The target is hydrogenase maturation protease from *Clostridium tarantellae*, or possibly one domain of it. Enzymes of this family trim a tail from the large subunit of a hydrogenase as that enzyme matures. Everything below is computed: the structures are models and the outcomes come from a model's scoring of the interface, so nobody has yet measured whether any of these designs binds.

Target sequence: MEALIMIKVFGMGDFSLGDDSIGARTIEYLKDEIENLSQTVKVIIGSREEKNYFEEINKDDFIIIVDSGSFGKKIGGITNISLVQCDNLINGNYNLEKESFINVLRKDYRHIKGVLIAIEVMNIQKQAHLSIEIQKCFDKICKRVLDIIKYLVKISS

The site combines two kinds of surface. One is a strand, target residues Gly77 to Ser82, whose backbone can pair with a strand from a binder. The other is helical: the target's Lys140 to Ile155 offers a greasy patch (Ile148, Tyr151, Leu152, Ile155) edged with positive charge (Lys140, Arg144, Lys154), while a second helix presents Val84, Gln85, Asn88 and Leu89. Target lysines 73, 74 and 113 add more positive charge in nearby loops.

The binder is a 66-residue miniprotein. Its helix 2 lies along the target's helical patch, and its strand 2 pairs with the target strand.

Starting binder: MPSLEEAAKMVKEEVQRLAKEGRLKEAYAVALDAADKFPDYIEEIDIAPVPMDEDTTIIVPAPKKR

Predicted structure:
């Protein structure tokens, strides 16, 4: 008999920094659909500076992080990478954000399993809305992110 | 006896094949399982992107280049 795995979906970003907020805005938009996938799925909308999330994470949880990223894809492109393999990004001269949620997980919570869903952005400006470029593909981003989360939830179940 | 690099190459090729066949859930499952099997070998193997569709990729283990 296997114990239930809780799945926690984090939408990350700063709502005052334009496209930096794409992860949070995507997950905010999808929250009800994501949580309706299973009783074991919970959505958390978070800022990059909040450290209280770690009190919400249990040892056997599966963590899905949706955030902005820079992987050399065109705007709105999506890259998926396991949290463990993010070590290769750090050691391979890719820069994750300083003191980011992922850096803390990899340094202090190394046994937590999970996936980063990174949404490609370019324009990080002080503004309260997404860029026109991201707005044009927002519906497509949401559909693809939801599909990936559905796969991950079924694999983890 | 496959080496770590040979095993990583086999994983990458399997994910590529599944993605090309449109079996995306299975492709994600193989990639995640591989992440569990290669977590401590960062100095011996690399990572590589595999396209899942036009705008989506997944990172998998891969042989080191060189």
């Amino acid at each position: 008999m296997e114990a239930l795995i809780m799945i926690k979906v984090f939408g990350m970003g700063d709502f005052s920094l334009g496209d930096d907020s794409i992860g949070a805005r995507t997950i905010e938009y999808l929250k009800d659909e994501i949580e309706n996938l299973s009783q074991t799925v919970k959505v958390i909308i978070g800022s990059r500076e909040e450290k209280n999330y770690f009190e919400e994470i249990n040892k056997d949880d599966f963590i899905i992080i949706v955030d902005s990223g820079s992987f050399g894809k065109k705007i709105g492109g999506i890259t998926n990478i396991s949290l463990v393999q993010c070590d290769n990004l750090i050691n391979g001269n890719y820069n994750l954000e300083k003191e980011s949620f992922i850096n803390v997980l990899r340094k202090d919570y190394r046994h937590i399993k999970g996936v980063l869903i990174a949404i490609e952005v370019m324009n990080i400006q002080k503004q309260a809305h997404l860029s026109i470029e991201i707005q044009k593909c927002f519906d497509k981003i949401c559909k693809r992110v939801l599909d990936i989360i559905k796969y991950l939830v079924k694999i983890s179940s | 006896m496959p080496s770590l690099e040979e095993a990583a190459k086999m994983v990458k090729e399997e994910v590529q094949r599944l993605a090309k066949e449109g079996r995306l859930k299975e492709a994600y499952a193989v990639a995640l399982d591989a992440a569990d099997k290669f977590p401590d070998y960062i100095e011996e193997i690399d990572i590589a992107p595999v396209p899942m569709d036009e705008d989506t990729t997944i990172i998998v283990p891969a042989p080191k280049k060189r």

The first mutant was I47A + D55G, and it was far inferior to the starting design by the score. In the starting design, the binder's Ile47, on strand 1, rested on target Gln85 and Asn88. Asp55, in the loop before strand 2, formed salt bridges with target Lys140 and Arg144 and a backbone pairing with Ile78. The mutant gave no reliable placement, so its contacts cannot be compared. Both mutations removed side-chain bulk, and Asp55 also lost its charge, but the two effects were not separated. The starting design remained the reference.

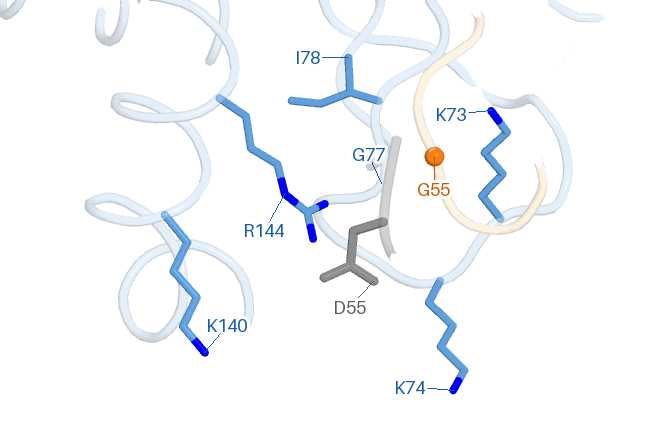
Close-up of D55G, old side chain gray and new one orange, with target residues Lys73, Lys74, Gly77, Ile78, Lys140 and Arg144 in blue. In every panel, a dashed line is a polar contact in that particular model; the discussion ignores those that don't recur across predictions.

Next came Y28M + A35I + I45W + I58E, predicted to be very harmful. Binder Tyr28, on helix 2, had hydrogen-bonded to target Asn80 and lain against Ile148 and Tyr151. Ile58, on strand 2, touched Asn80, while Ala35 and Ile45 made only slight contact. The model could not settle on a pose. Methionine is a poor hydrogen-bonding partner, which may have hurt at position 28, though any of the four could be to blame. The starting design stood.

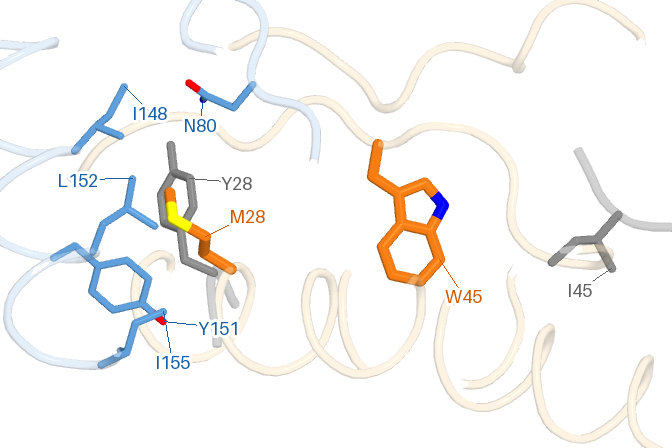
Close-up of Y28M and I45W, with target residues Asn80, Ile148, Tyr151, Leu152 and Ile155.

The mutant K25E + A29K + I42S + I58L was superior by the score, and became the best design so far. On helix 2, binder Lys25 had rested on target Tyr151 and Ile155; Glu25 kept Tyr151 and gained a salt bridge with Lys154. Lys29 still touched Ile155, Ser42 in the following loop kept Asn88 but lost Asp87, and Leu58 still met Asn80. Opposite charges attract, so Glu25 beside Lys154 is a plausible source of the gain, although four mutations arrived together.

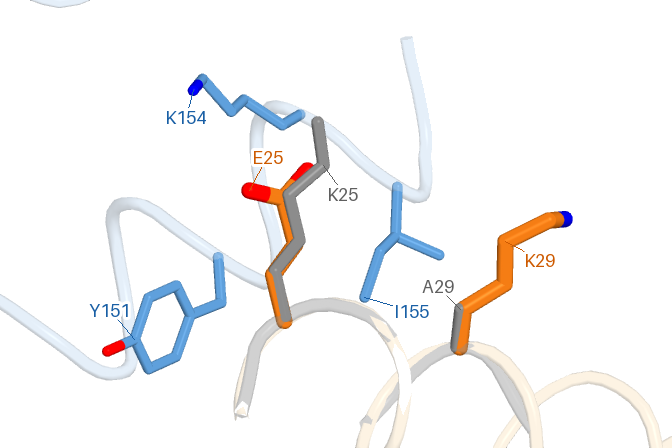
Close-up of K25E and A29K, with target residues Tyr151, Lys154 and Ile155.

From there, E25R + Y41D + S42P + I47M was predicted to be harmless, scoring about level. Binder Arg25 now sat near target Lys154, a like charge, yet also lay along Tyr151 and Ile155. Asp41 and Pro42 kept their predecessors' contacts with Asn88, and Met47 held Gln85 and Asn88 but not Leu89. Elsewhere, the salt bridge from binder Asp36 to target Lys113 disappeared while new backbone hydrogen bonds to Gln85 formed. Arginine's long side chain may have offset some of the repulsion by its added packing. With no gain, the best design was unchanged.

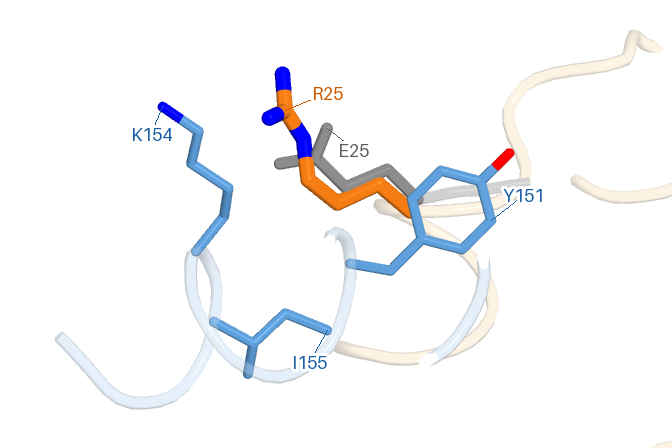
Close-up of E25R, with target residues Tyr151, Lys154 and Ile155.

The mutant A35Y + D55S was inferior by the score. On the binder's helix 2, Ala35 had only grazed the target, whereas Tyr35 rested on Ser82 and Gln85. Asp55, which in the best design so far bridged to target Lys74, Lys140 and Arg144, became a serine that kept the backbone pairing with Ile78 and a hydrogen bond to Arg144. Losing a negative charge amid three positive ones may have contributed, but the bulky tyrosine is also a candidate. Neither mutation was kept.

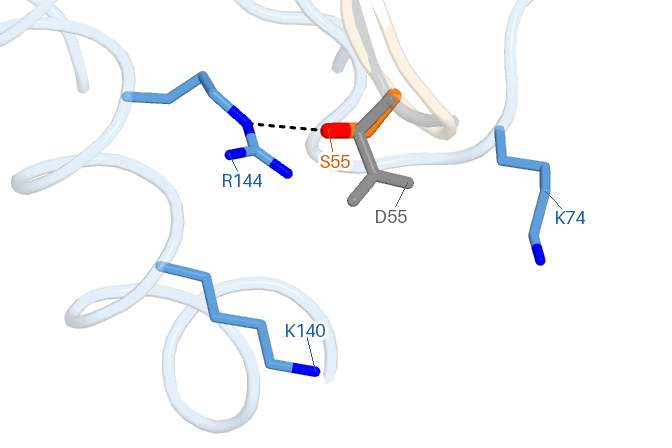
Close-up of D55S, with target residues Lys74, Lys140 and Arg144.

Then E25V + K29N + D55Q + T56F was tried, and it was far inferior. Before the change, binder Glu25 bridged to target Lys154, Lys29 touched Ile155, Asp55 held its three positive partners, and Thr56, at the start of strand 2, made little contact. No trustworthy pose emerged. Valine and glutamine are both uncharged, so two attractions to the target's positive residues were probably lost, though the other mutations may have mattered too. The best design so far held its place.

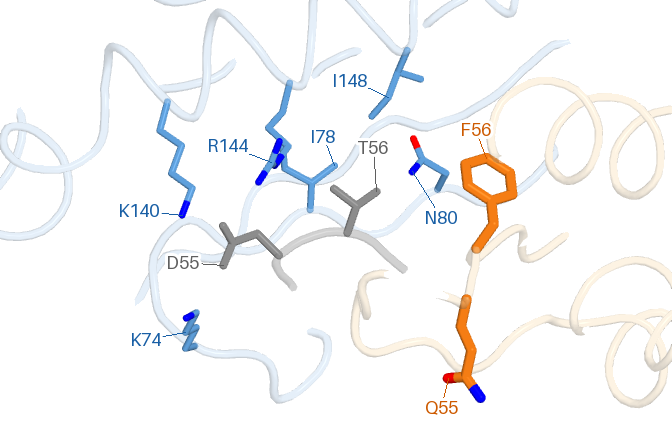
Close-up of D55Q and T56F, the mutant laid onto the earlier design's pose, with target residues Lys74, Ile78, Asn80, Lys140, Arg144 and Ile148.

A smaller set, E25D + A35K, was also predicted to be very harmful. Aspartate keeps the charge of glutamate but is shorter, so it may have reached target Lys154 less well. Lysine at binder position 35 put a long, charged side chain where alanine had lightly touched Ser82, Val84 and Gln85. The model again failed to place the binder with confidence, so the two mutations cannot be told apart. Glu25 and Ala35 stayed.

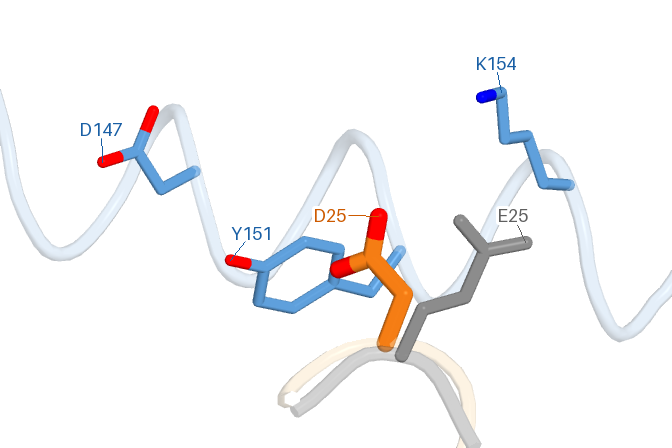
Close-up of E25D, the mutant laid onto the earlier design's pose, with target residues Asp147, Tyr151 and Lys154.

The mutant L24P + P39A was superior by the score and replaced the best design so far. Binder residue 24 lies near the beginning of helix 2, and Pro24 still rested on target Tyr151 as Leu24 had. In the loop after that helix, Pro39 had no lasting contact, while Ala39 met Val84; nearby Ala35 now touched Gln85. Binder Asp40 lost both its salt bridge with Arg110 and its unfavorable closeness to Asp87, and Asp55 let go of Arg144. The new small, greasy contact at Val84 may have helped, but the contacts do not fully explain the gain.

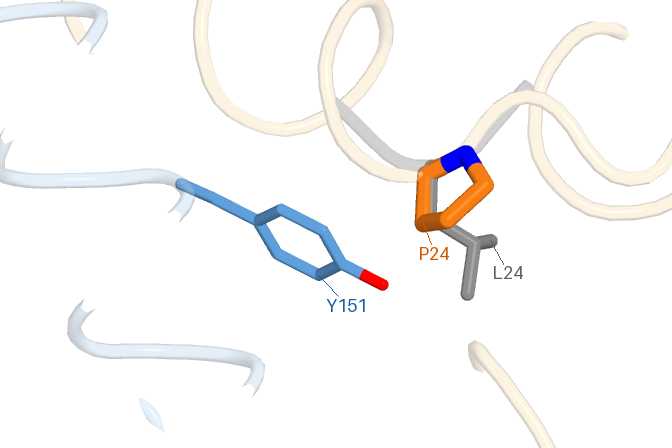
Close-up of L24P, with target residue Tyr151.

Against this new reference, E25R + D36E + S42V + T57K was far inferior. Binder Glu25 and Asp36, on helix 2, had bridged to target Lys154 and Lys113, and Ser42 had made a backbone hydrogen bond to Asn88. Thr57, on strand 2, had touched Lys73 and paired through its backbone with Ile78 and Asn80. The resulting pose was not reliable. T57K brought a positive charge toward Lys73, and repulsion there is a reasonable suspicion. Arg25 had come out level in other company, so it is not clearly the culprit. The best design was unaltered.

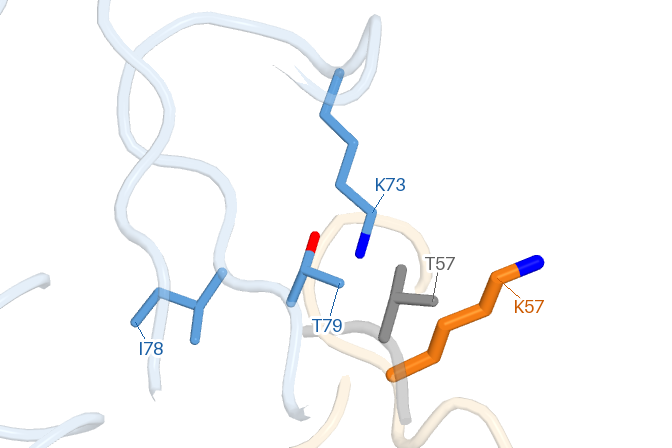
Close-up of T57K, with target residues Lys73, Ile78 and Thr79.

The mutant K29I + I59P was predicted to be very harmful. Binder Lys29 had rested on target Ile155. Ile59, on strand 2, had lain against Thr79, Asn80 and Ile81 and paired backbone to backbone with Asn80. Again the model gave no dependable pose. Proline fits poorly into paired strands because its backbone cannot make the full set of hydrogen bonds, so I59P is the likelier offender, though K29I was not tested alone. Both were dropped.

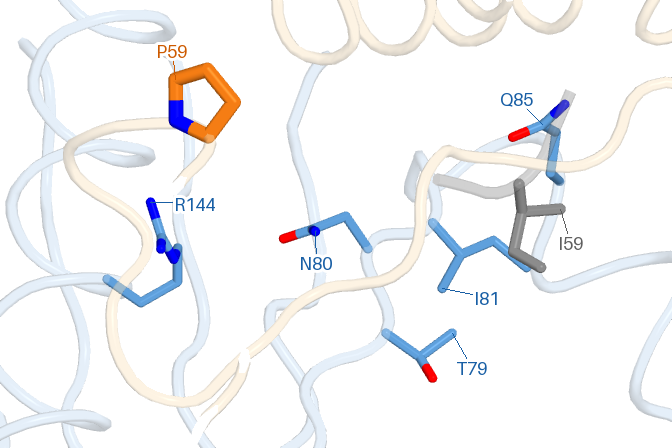
Close-up of I59P, the mutant laid onto the earlier design's pose, with target residues Thr79, Asn80, Ile81, Gln85 and Arg144.

With E43S + D55G, glycine returned to position 55, and this time the mutant was predicted to be harmless, about level with the best design so far. Binder Glu43, in a loop, had no steady contact, and neither did Ser43. Gly55 gave up the salt bridges to target Lys74 and Lys140 but kept the backbone pairing with Ile78, and binder Asp53 lost its bridge to Arg144. Retaining that pairing may have limited the cost. The result also suggests that D55G was not the whole trouble in the first mutant. The reference stayed put.

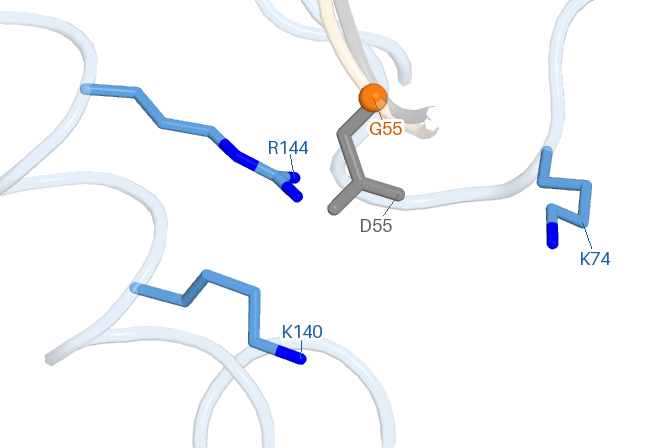
Close-up of D55G, with target residues Lys74, Lys140 and Arg144.

The mutant Q16E + P24L + I45L + T57S also scored about the same, a harmless set. Binder residue 16, on helix 1, had no steady contact before or after. Leu24 rested on target Tyr151 just as Pro24 had, and Leu45 kept the backbone hydrogen bond to Asn88. Ser57 preserved the backbone pairing with Ile78 and Asn80 and hydrogen-bonded to Lys73. These are mostly swaps of like for like, which probably explains the small effect. None was adopted.

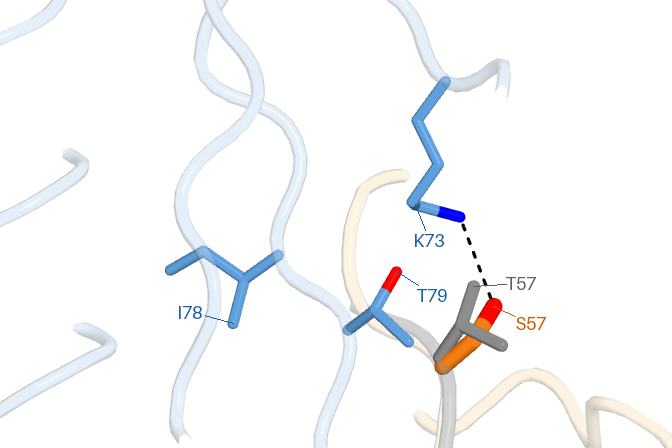
Close-up of T57S, with target residues Lys73, Ile78 and Thr79.

Next, A39L + I47N was far inferior by the score. Here the binder moved to a different pose. Leu39 lost target Val84 and only brushed Asn80, and Asn47 had no steady contact where Ile47 had rested on Gln85 and Asn88. The binder's Asp36 also lost its contact with Lys113. Replacing greasy isoleucine with polar asparagine probably weakened the packing, but the larger side chain at 39 could have shared in the shift. The best design so far was kept.

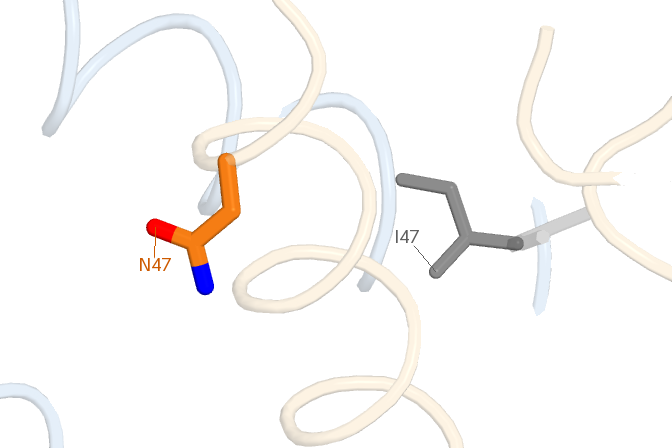
Close-up of I47N, the old binder laid onto the new pose, with no target residue near enough to be drawn.

The mutant L32M + A35T + I47T + I59V was inferior. On helix 2, binder Met32 traded target Ile155 for Phe62 and Leu152 while keeping Val115, and Thr35 touched Ser82 instead of Gln85. Thr47 kept Gln85 but lost Asn88. Val59 held its backbone pairing with Asn80 but packed only on Ile81. Smaller side chains at 47 and 59 covered less of the target, a likely part of the loss. All four were set aside.

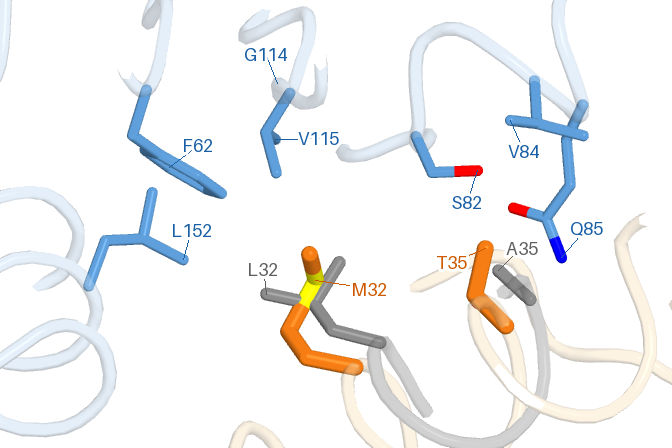
Close-up of L32M and A35T, with target residues Phe62, Ser82, Val84, Gln85, Gly114, Val115 and Leu152.

K29M + A35Q + E54K + D55W followed, and was predicted to be very harmful. Binder Lys29 had touched target Ile155, Ala35 had touched Gln85, and the loop residues Glu54 and Asp55 had bridged to Lys140, with Asp55 also reaching Lys74. No convincing pose was found. E54K reversed a charge facing Lys140, so repulsion may well have contributed, alongside the loss of Asp55. The acidic loop was retained.

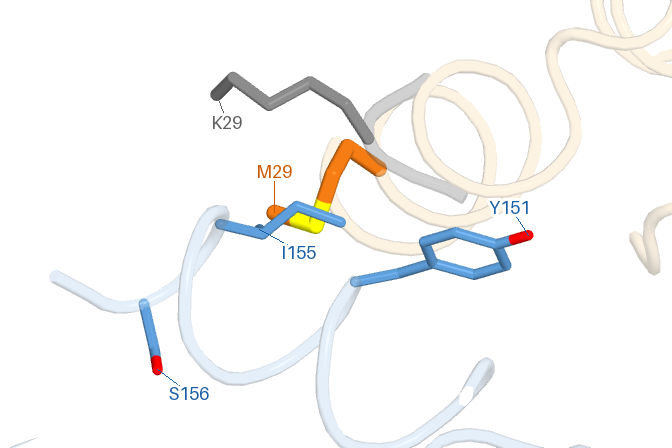
Close-up of K29M, the mutant laid onto the earlier design's pose, with target residues Tyr151, Ile155 and Ser156.

The mutant E25M + L32N + T56W + P61H was inferior by the score. Binder Trp56 gained broad contact with target Ile78, Asn80, Arg144 and Ile148, and His61, at the end of strand 2, now rested on Gln85. Against that, Met25 lost the salt bridge to Lys154, and Asn32 barely met Ile155 where Leu32 had packed on it and on Val115. Polar asparagine suits such greasy neighbors poorly, which may be why the new contacts did not compensate. The best design so far was not displaced.

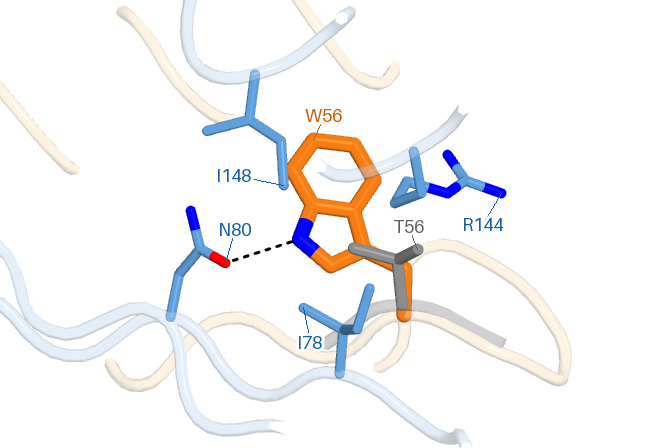
Close-up of T56W, with target residues Ile78, Asn80, Arg144 and Ile148.

The overall best was therefore the L24P + P39A mutant, built on K25E + A29K + I42S + I58L. By the score it is superior to the starting design.

Best design: MPSLEEAAKMVKEEVQRLAKEGRPEEAYKVALDAADKFADYSEEIDIAPVPMDEDTTLIVPAPKKR

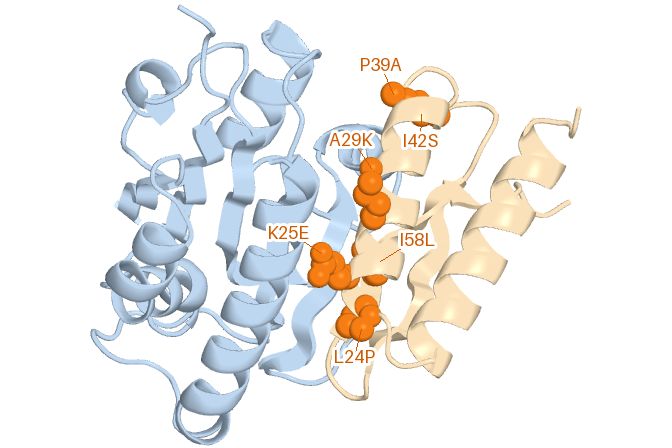
The whole final complex, target pale blue and binder pale orange, with the side chains that differ from the start shown as orange spheres.

What does this target want from a binder? The predictions favor three things.

First, they favor negative charge facing the target's lysines and arginine. Glu25 meets Lys154, Asp36 meets Lys113, and Asp53, Glu54 and Asp55 face Lys74, Lys140 and Arg144. Glutamate looks best at 25, although arginine once scored level there. Asp55 is less strict than it looks, since glycine was once harmless; its other replacements fared worse, always in company. Added positive charge near these lysines, as in T57K and E54K, is best avoided.

Second, they favor greasy packing on helix 2 and strand 1. Leu32 covers Val115 and Ile155, and Tyr28 joins Ile148 and Tyr151 while hydrogen-bonding to Asn80. Position 47 seems to want a sizeable greasy side chain: methionine was tolerated, whereas alanine, asparagine and threonine all appeared in inferior mutants. Position 24 accepted leucine or proline. Position 35 is safest as alanine, because every mutant that changed it was inferior, though none tested it alone.

Third, they favor an undisturbed strand 2. Residues 55, 57 and 59 pair with the backbone of Ile78 and Asn80. Threonine or serine suits 57, isoleucine suits 59, and proline at 59 is a poor bet. Because most mutations were tested in groups, these are leanings to be checked one at a time, and then at the bench.